Student: How does a binder grip a surface where exposed hydrocarbon sits among charged side chains? It has to cover the greasy patches without leaving a buried charge unpaired.

Tutor: That is the problem at this site on the THUMP domain of tRNA (guanine(6)-N2)-methyltransferase from Methanocaldococcus jannaschii. The structures and binding outcomes here are all in silico predictions, not measurements.

Student: The target sequence is: KLIPKINYLSRTIERMNILLHREEIPNIALDDIYKRVYNIDWTEWIKENQSFAIRPLRAGEHNFTSIDIGRVAGEAVIKSYQRDKNIRLKVNLDEPDVIVRVEVIFDELIVGIDT

The starting nanobody is: EVQLVESGGGVVQPGGSLRLSCAASGFTISTSEMYWYRQAAGIERELIASIDIGGYTTYVDSVKGRFTISRDNSENTMYLQMNSLRAEDTGLYYCAKSAGLFGFDPSGRFIGGIVWGQGTLVTVSS

This is the structural model for those sequences.
């Protein structure tokens, strides 16, 4: 049984601690995800001594998986932080200080953090 | 403890059918993106089908129209119905789920949590 987009959006927004970006992108592709995540000011949300990890989520018909989202989003956060601070952020999958949620629900990109 | 247990593999003639099962425990399958991968001898595992938390499915071109991924939430079980089997479909078939967190290690290698089953062997030969 297919679950409507609105039910997903309501539930995912309720679960995020902080919503950073929400945008409907027709025919959303991995490059669209990279660009938007890259352009978020991660220095406002992740301190230099903190670690992070990506928690991707995908619902709907796409030519990519949530694993692909994790790859492009993780790279975007790292590169964005390096651009702004000339530091490569630490990643910790066991006990991350900041979890970056990157979710693609149909054509909607939603980026947030849990701390 | 999260576990994925595949079954239903075997030997089948070209043109035949098999149904693979993936029994999940330790989590509810409808809360996770689920996958079928296959691995032929000497080749890396390849994603062949996925089903997301909303029930939307994807397939690689080589299996479209022949394979169907599905799940039964009341049995906490995912399936792969394989029809019109060909010799090139021979391989070890794995079910998998996303374990949630992804990143890059210090050397730049992409790392992330995927939970794998043990695999079930499918052999297509006459």
């Amino acid at each position: 049984k297919l679950i409507p987009k609105i039910n997903y959006l309501s539930r995912t927004i309720e679960r995020m601690n902080i919503l950073l970006h929400r945008e409907e992108i027709p025919n959303i592709a991995l490059d669209d995800i990279y660009k938007r995540v890259y352009n978020i000011d991660w220095t406002e949300w992740i301190k230099e001594n903190q670690s992070f990890a990506i928690r991707p989520l995908r619902a709907g018909e796409h030519n990519f998986t949530s694993i692909d989202i994790g790859r492009v989003a993780g790279e975007a956060v790292i590169k964005s932080y390096q651009r702004d601070k000339n530091i490569r952020l630490k990643v910790n999958l066991d006990e991350p200080d900041v979890i970056v949620r990157v979710e693609v629900i149909f054509d909607e990109l939603i980026v947030g953090i849990d701390t | 403890e999260v576990q994925l247990v595949e079954s239903g593999g075997g030997v089948v003639q070209p043109g035949g059918s098999l149904r693979l099962s993936c029994a999940a425990s330790g989590f509810t399958i409808s809360t996770s993106e689920m996958y079928w991968y296959r691995q032929a001898a000497g080749i890396e595992r390849e994603l062949i089908a996925s089903i997301d938390i909303g029930g939307y499915t994807t397939y690689v071109d080589s299996v479209k129209g022949r394979f169907t991924i599905s799940r039964d939430n009341s049995e906490n079980t995912m399936y792969l119905q394989m029809n019109s089997l060909r010799a090139e479909d021979t391989g070890l078939y794995y079910c998998a789920k996303s374990a949630g967190l992804f990143g890059f290690d210090p050397s730049g290698r992409f790392i992330g949590g995927i939970v794998w089953g043990q695999g079930t062997l499918v052999t297509v030969s006459s």

Tutor: Numbering is sequential along each chain, with no antibody scheme. Every change is to the binder, and each mutant is built on and compared with the current lead, the best design so far.

Student: Good or bad for binding: Ile111 to Thr?

Tutor: Neither, by prediction, so the current lead stays. This CDR3 isoleucine rests against target Leu93, which threonine only grazes. That contact seems dispensable.

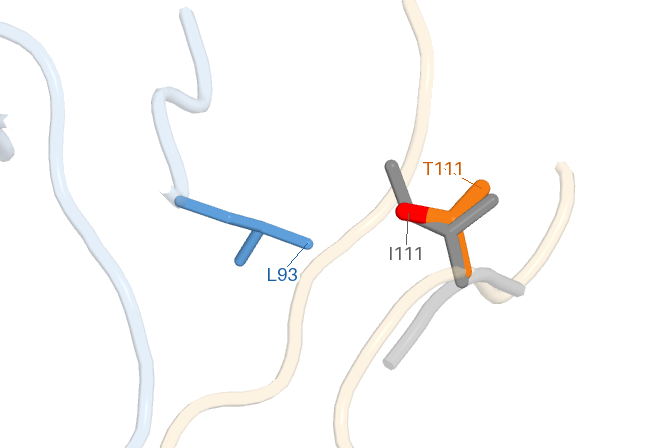
Ile111 to Thr beside target Leu93, with the old side chain gray, the new one orange and the target blue. These views use one predicted model apiece and draw its polar contacts as dashes; the text counts only contacts that most of the models share.

Student: In the model, does Phe110 to Ser tighten or loosen the complex?

Tutor: Neither, and Phe110 stays. Its ring, in CDR3, covers target Ile67, Gly70 and Arg71. Serine instead hydrogen-bonds to that arginine, perhaps offsetting the lost packing.

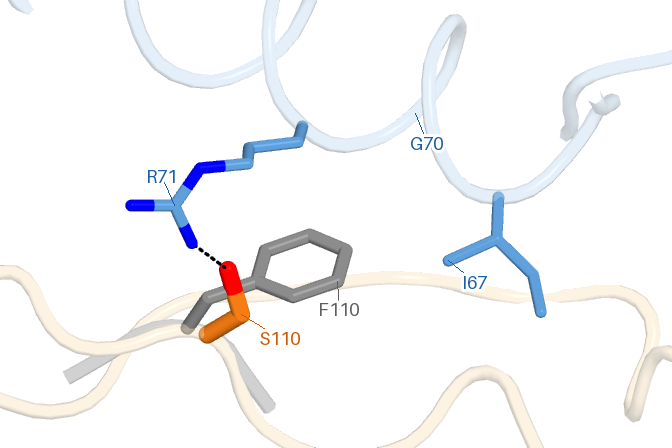
Phe110 to Ser, with target Ile67, Gly70 and Arg71.

Student: Does the mutant with Tyr56 to Val and Phe102 to Gly bind more tightly than the current lead?

Tutor: No; predicted binding is weaker. In CDR2, Tyr56 lies against target Leu2, Gly60, Glu61 and Phe106, while valine only brushes the middle two. In CDR3, Gly102 keeps the backbone hydrogen bond to target Ile54 but loses the ring's contact with target Pro56 and Ile67. Binder Asp52 also loses its salt bridge to target Arg58. Any of these losses could contribute.

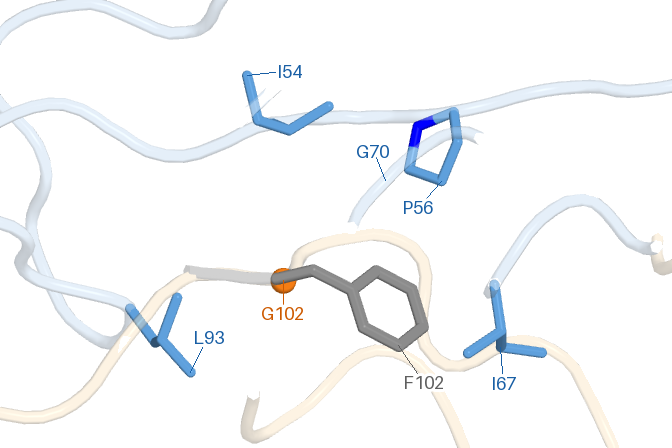
Phe102 to Gly, with target Ile54, Pro56 and Ile67.

Student: What's the binding verdict on Tyr56 to Glu with Ile114 to Thr?

Tutor: Unfavorable: weaker predicted binding. Of the tyrosine's partners, glutamate keeps only target Gly60, and target Glu61 may repel it. In CDR3, Thr114 hardly reaches target Ile67, where isoleucine packs. The two effects can't be separated.

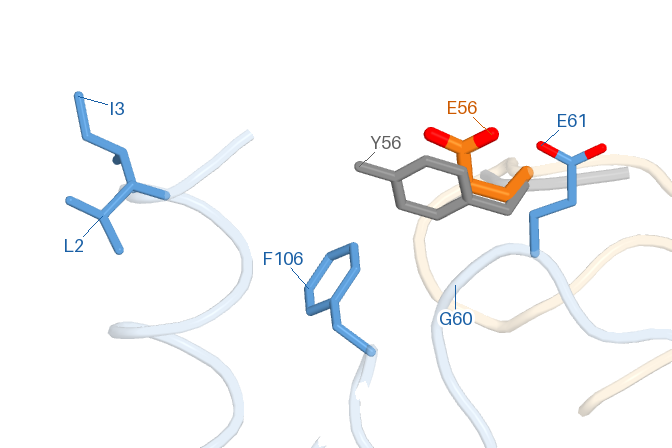
Tyr56 to Glu, with target Leu2, Gly60, Glu61 and Phe106.

Student: Thr31 to Ile: keep or toss, binding-wise?

Tutor: Either; predicted binding is about the same, so Thr31 stays. Neither side chain at this CDR1 position makes lasting contact with the target.

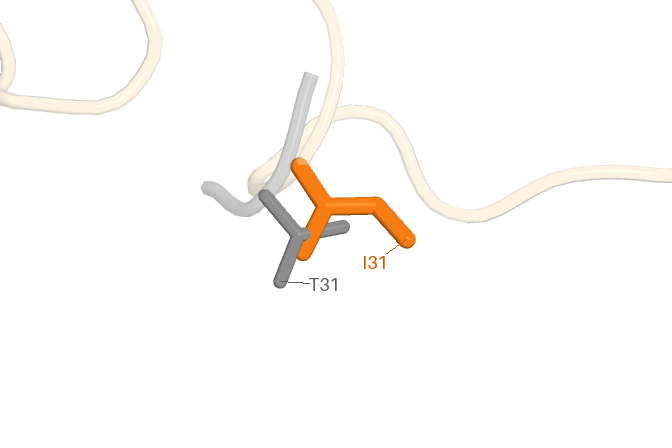
Thr31 to Ile, with no target residue close enough to draw.

Student: Good or bad for binding: Gly108 to Leu with Phe110 to Gly?

Tutor: Bad, the model predicts. In CDR3, position 108 loses a faint touch on target Arg88, and position 110 lets go of target Ile67, Gly70 and Arg71. Since serine is tolerated at 110, the missing ring alone is a poor explanation. Glycine's flexibility, its lack of a hydrogen-bonding side chain or the new leucine could matter.

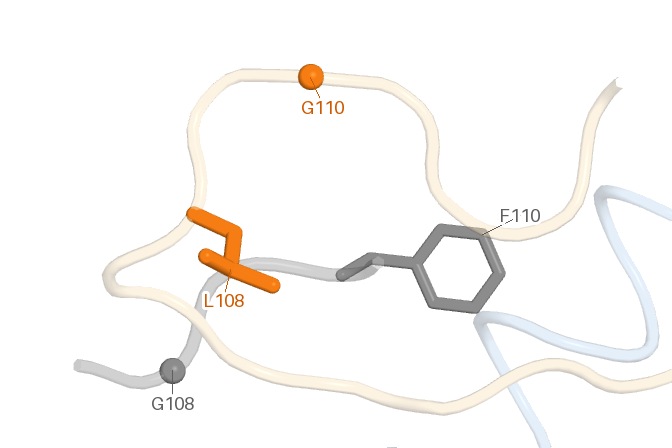
Phe110 to Gly and Gly108 to Leu, with the old binder laid onto the new pose and no target residue close enough to draw.

Student: Do Ile53 to Asp and Phe102 to Tyr tighten or loosen the modelled complex?

Tutor: They loosen it. In CDR2, Ile53 nestles against target Tyr8 and Leu57, and its backbone hydrogen-bonds to that tyrosine, which aspartate scarcely touches. Binder Tyr102 keeps the phenylalanine's contacts. A charge on a greasy patch is thus the likelier cause, though neither change is tested alone.

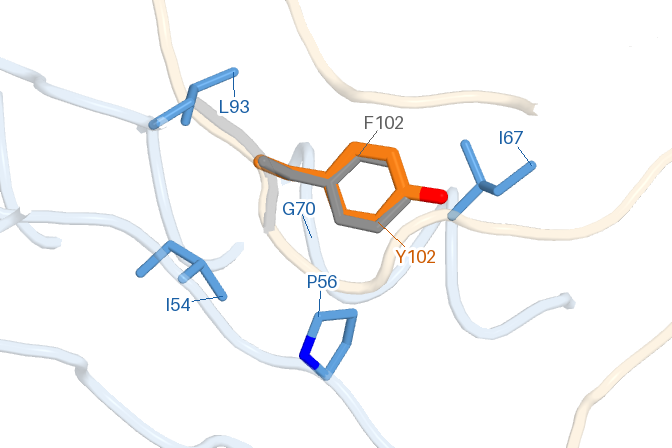
Phe102 to Tyr, with target Ile54, Pro56 and Ile67.

Student: Does the mutant with Gly54 to Ala and Gly112 to Tyr bind more tightly than the current lead?

Tutor: Yes, it is predicted to, and both changes carry forward. In CDR2, Ala54 trades glycine's backbone hydrogen bonds to target Ile3 and Tyr8 for packing against that tyrosine. In CDR3, position 112 only skims target Leu93 before and after. Added nonpolar contact may help, but the credit belongs to the pair.

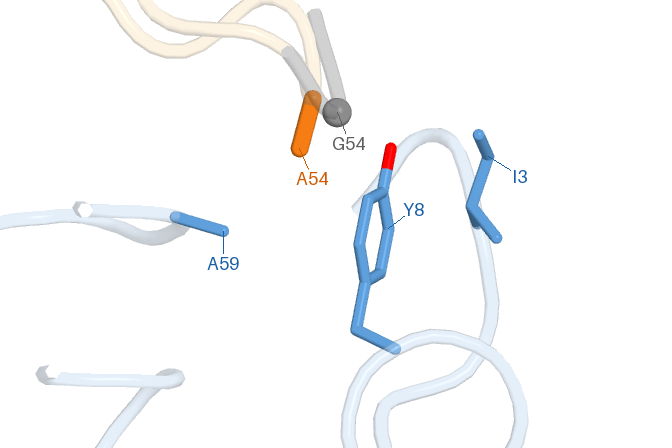
Gly54 to Ala, with target Ile3, Tyr8 and Ala59.

Student: What's the verdict on Tyr56 to Arg with Leu101 to Gln?

Tutor: Unfavorable: much weaker predicted binding. In the current lead, CDR3's Leu101 sits among target Ala53, Arg55, Leu93 and Pro96, and binder Tyr56 covers target Gly60, Glu61 and Phe106. The mutant can't be placed reliably, so its contacts are unknown. A polar amide may suit the leucine's largely nonpolar surroundings poorly, but the new arginine could also hurt.

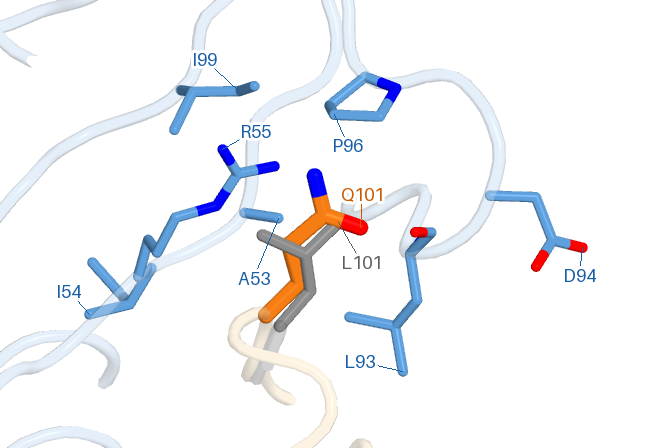
Leu101 to Gln, with target Ala53, Arg55, Leu93 and Pro96.

Student: Glu33 to Ala with Leu101 to Asp: keep or toss?

Tutor: Toss; predicted binding worsens greatly. Again no trustworthy arrangement emerges. In CDR1, Glu33 forms a salt bridge with target Arg58 and hydrogen bonds with target Ser66, which alanine's side chain cannot do. Aspartate would also bring charge into the leucine's niche. Either could be costly.

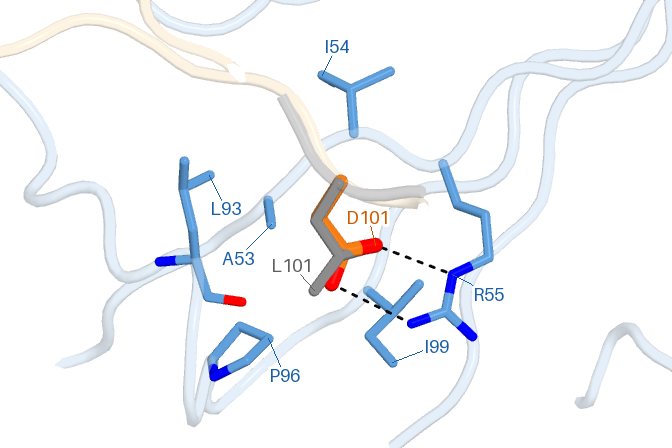
Leu101 to Asp, with target Ala53, Arg55, Leu93 and Pro96.

Student: Good or bad for binding: Thr31 to Ser with Gly113 to His?

Tutor: Good, by prediction, and this becomes the current lead. In CDR3, Gly113 hardly meets target Leu93, whereas histidine packs against it and hydrogen-bonds to target Asp94. Binder position 31 still has no steady contact, so the histidine is the likelier contributor, though it isn't isolated.

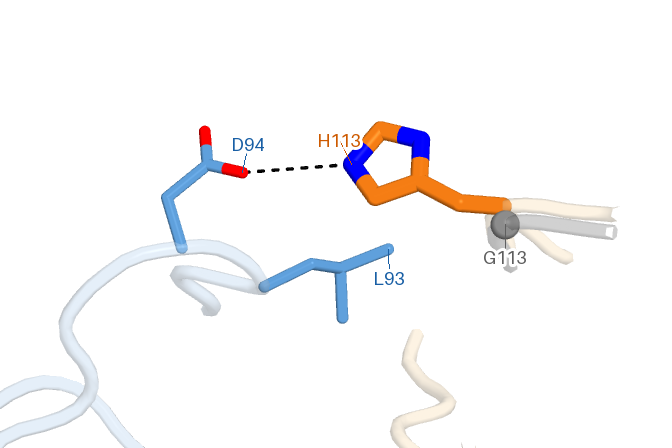
Gly113 to His, with target Leu93 and Asp94.

Student: Do Thr58 to Ser and Pro106 to Glu tighten or loosen the complex?

Tutor: Neither; modelled binding is essentially unchanged, and the current lead stands. In CDR2, serine gives up threonine's glancing contacts with target Arg58, His62, Phe64 and Thr65. In CDR3, either residue at 106 just brushes target Arg88. Little seems to be at stake in these contacts.

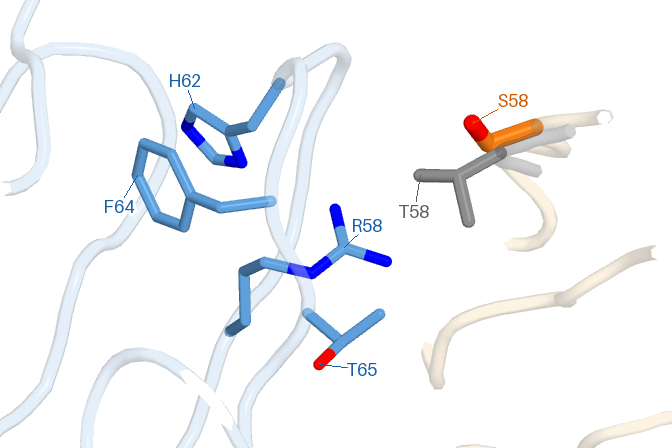
Thr58 to Ser, with target Arg58, His62, Phe64 and Thr65.

Student: Does the mutant with Thr58 to Gln and Phe102 to Leu bind more tightly?

Tutor: No; computed binding is weaker. Glutamine gains hydrogen bonds to the backbone of target His62 and Phe64. Leucine retains target Ile54, Pro56 and Ile67 as partners but loses Gly70. It may fill the space less well, or glutamine's new bonds may not repay the cost of shedding water.

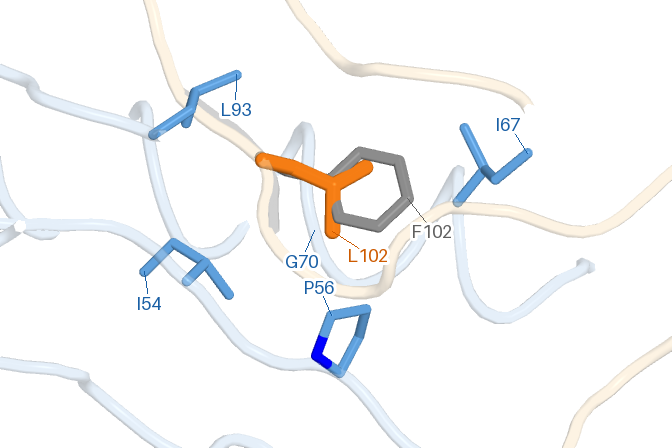
Phe102 to Leu, with target Ile54, Pro56, Ile67 and Gly70.

Student: What's the binding verdict on Glu33 to Asp?

Tutor: Unfavorable: far weaker predicted binding. Aspartate keeps a hydrogen bond to target Ser66 but loses the salt bridge to target Arg58 and the packing against target Thr65 and Ser66. It has the same charge and is one methylene shorter, so reach appears crucial.

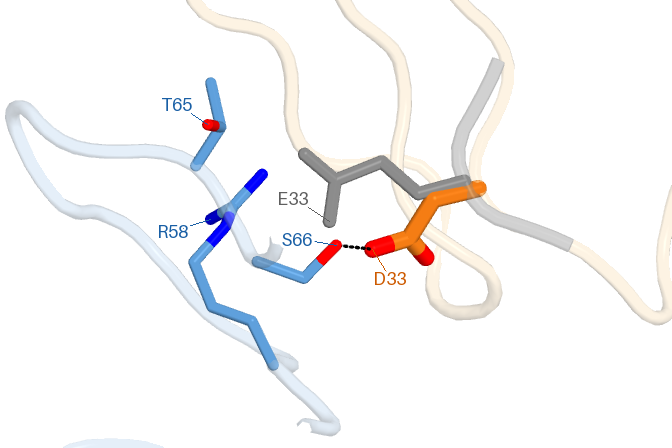
Glu33 to Asp, with target Arg58, Thr65 and Ser66.

Student: Thr58 to His with Pro106 to Glu: keep or toss?

Tutor: Toss; expected binding falls sharply. Histidine swaps threonine's light contacts for equally light ones with target His62 and Asn63, and binder position 106 still grazes target Arg88. Glutamate there is tolerated alongside binder Ser58, which casts suspicion on the histidine, but the contacts don't explain the drop.

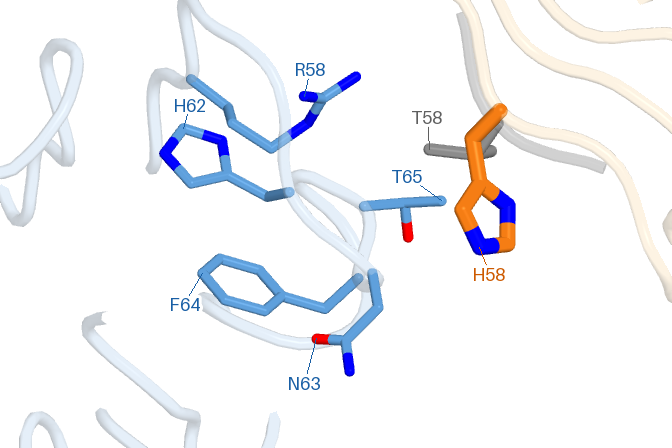
Thr58 to His, with target Arg58, His62, Asn63, Phe64 and Thr65.

Student: Good or bad for binding: Ala99 to Leu?

Tutor: Good, in the model, and it joins the current lead. Neither residue at this CDR3 position steadily touches the target, so contacts offer no explanation. Leucine might brace the loop from within.

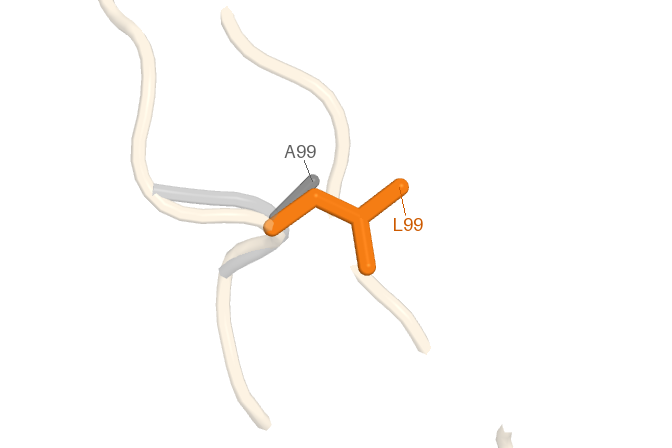
Ala99 to Leu, with no target residue close enough to draw.

Student: Do Ala54 to Asp and Phe104 to Gln tighten or loosen the modelled complex?

Tutor: They loosen it greatly. In CDR3, Phe104 lies along a target helix, over Arg71, Gly74, Glu75 and Ile78. Glutamine keeps only the last, adding a hydrogen bond to target Arg88. Binder Asp54 still packs against target Tyr8 and now hydrogen-bonds to it. Uncovering the helix plausibly outweighs the new bonds, though the added charge may also hurt.

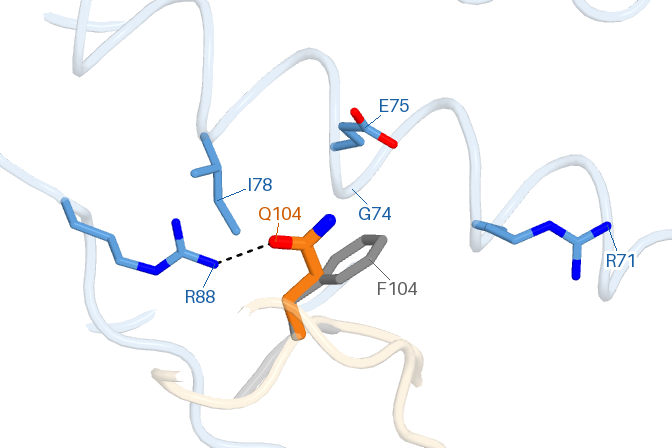
Phe104 to Gln, with target Arg71, Gly74, Glu75, Ile78 and Arg88.

Student: Which design is best overall?

Tutor: The one with Thr31 to Ser, Gly54 to Ala, Ala99 to Leu, Gly112 to Tyr and Gly113 to His. It is predicted to bind far better than the start, through a confidently modelled interface. Its sequence is: EVQLVESGGGVVQPGGSLRLSCAASGFTISSSEMYWYRQAAGIERELIASIDIAGYTTYVDSVKGRFTISRDNSENTMYLQMNSLRAEDTGLYYCAKSLGLFGFDPSGRFIYHIVWGQGTLVTVSS

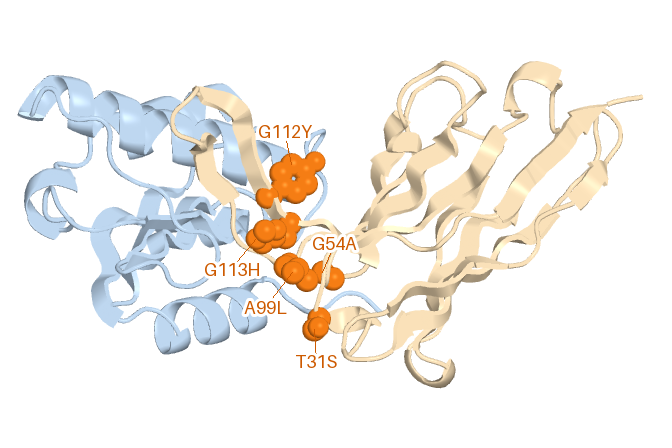
The final complex, with the target pale blue, the binder pale orange and side chains that differ from the start as orange spheres.

Student: So what does this target want from a binder?

Tutor: Most clearly, the predictions favor glutamate at binder position 33, long enough to reach target Arg58, which binder Asp52 also pairs with. They favor nonpolar or aromatic side chains at binder Ile53, Tyr56, Leu101, Phe102 and Phe104, though that evidence comes from paired changes. Predicted gains come with binder Ala54 plus Tyr112, Ser31 plus His113, and Leu99 alone, while positions 110 and 111 tolerate serine and threonine respectively.

The predictions argue against shortening the binder's Glu33, stripping or charging its main hydrophobic contacts and, less certainly, enlarging its Thr58. An extra hydrogen bond does not by itself promise better predicted binding.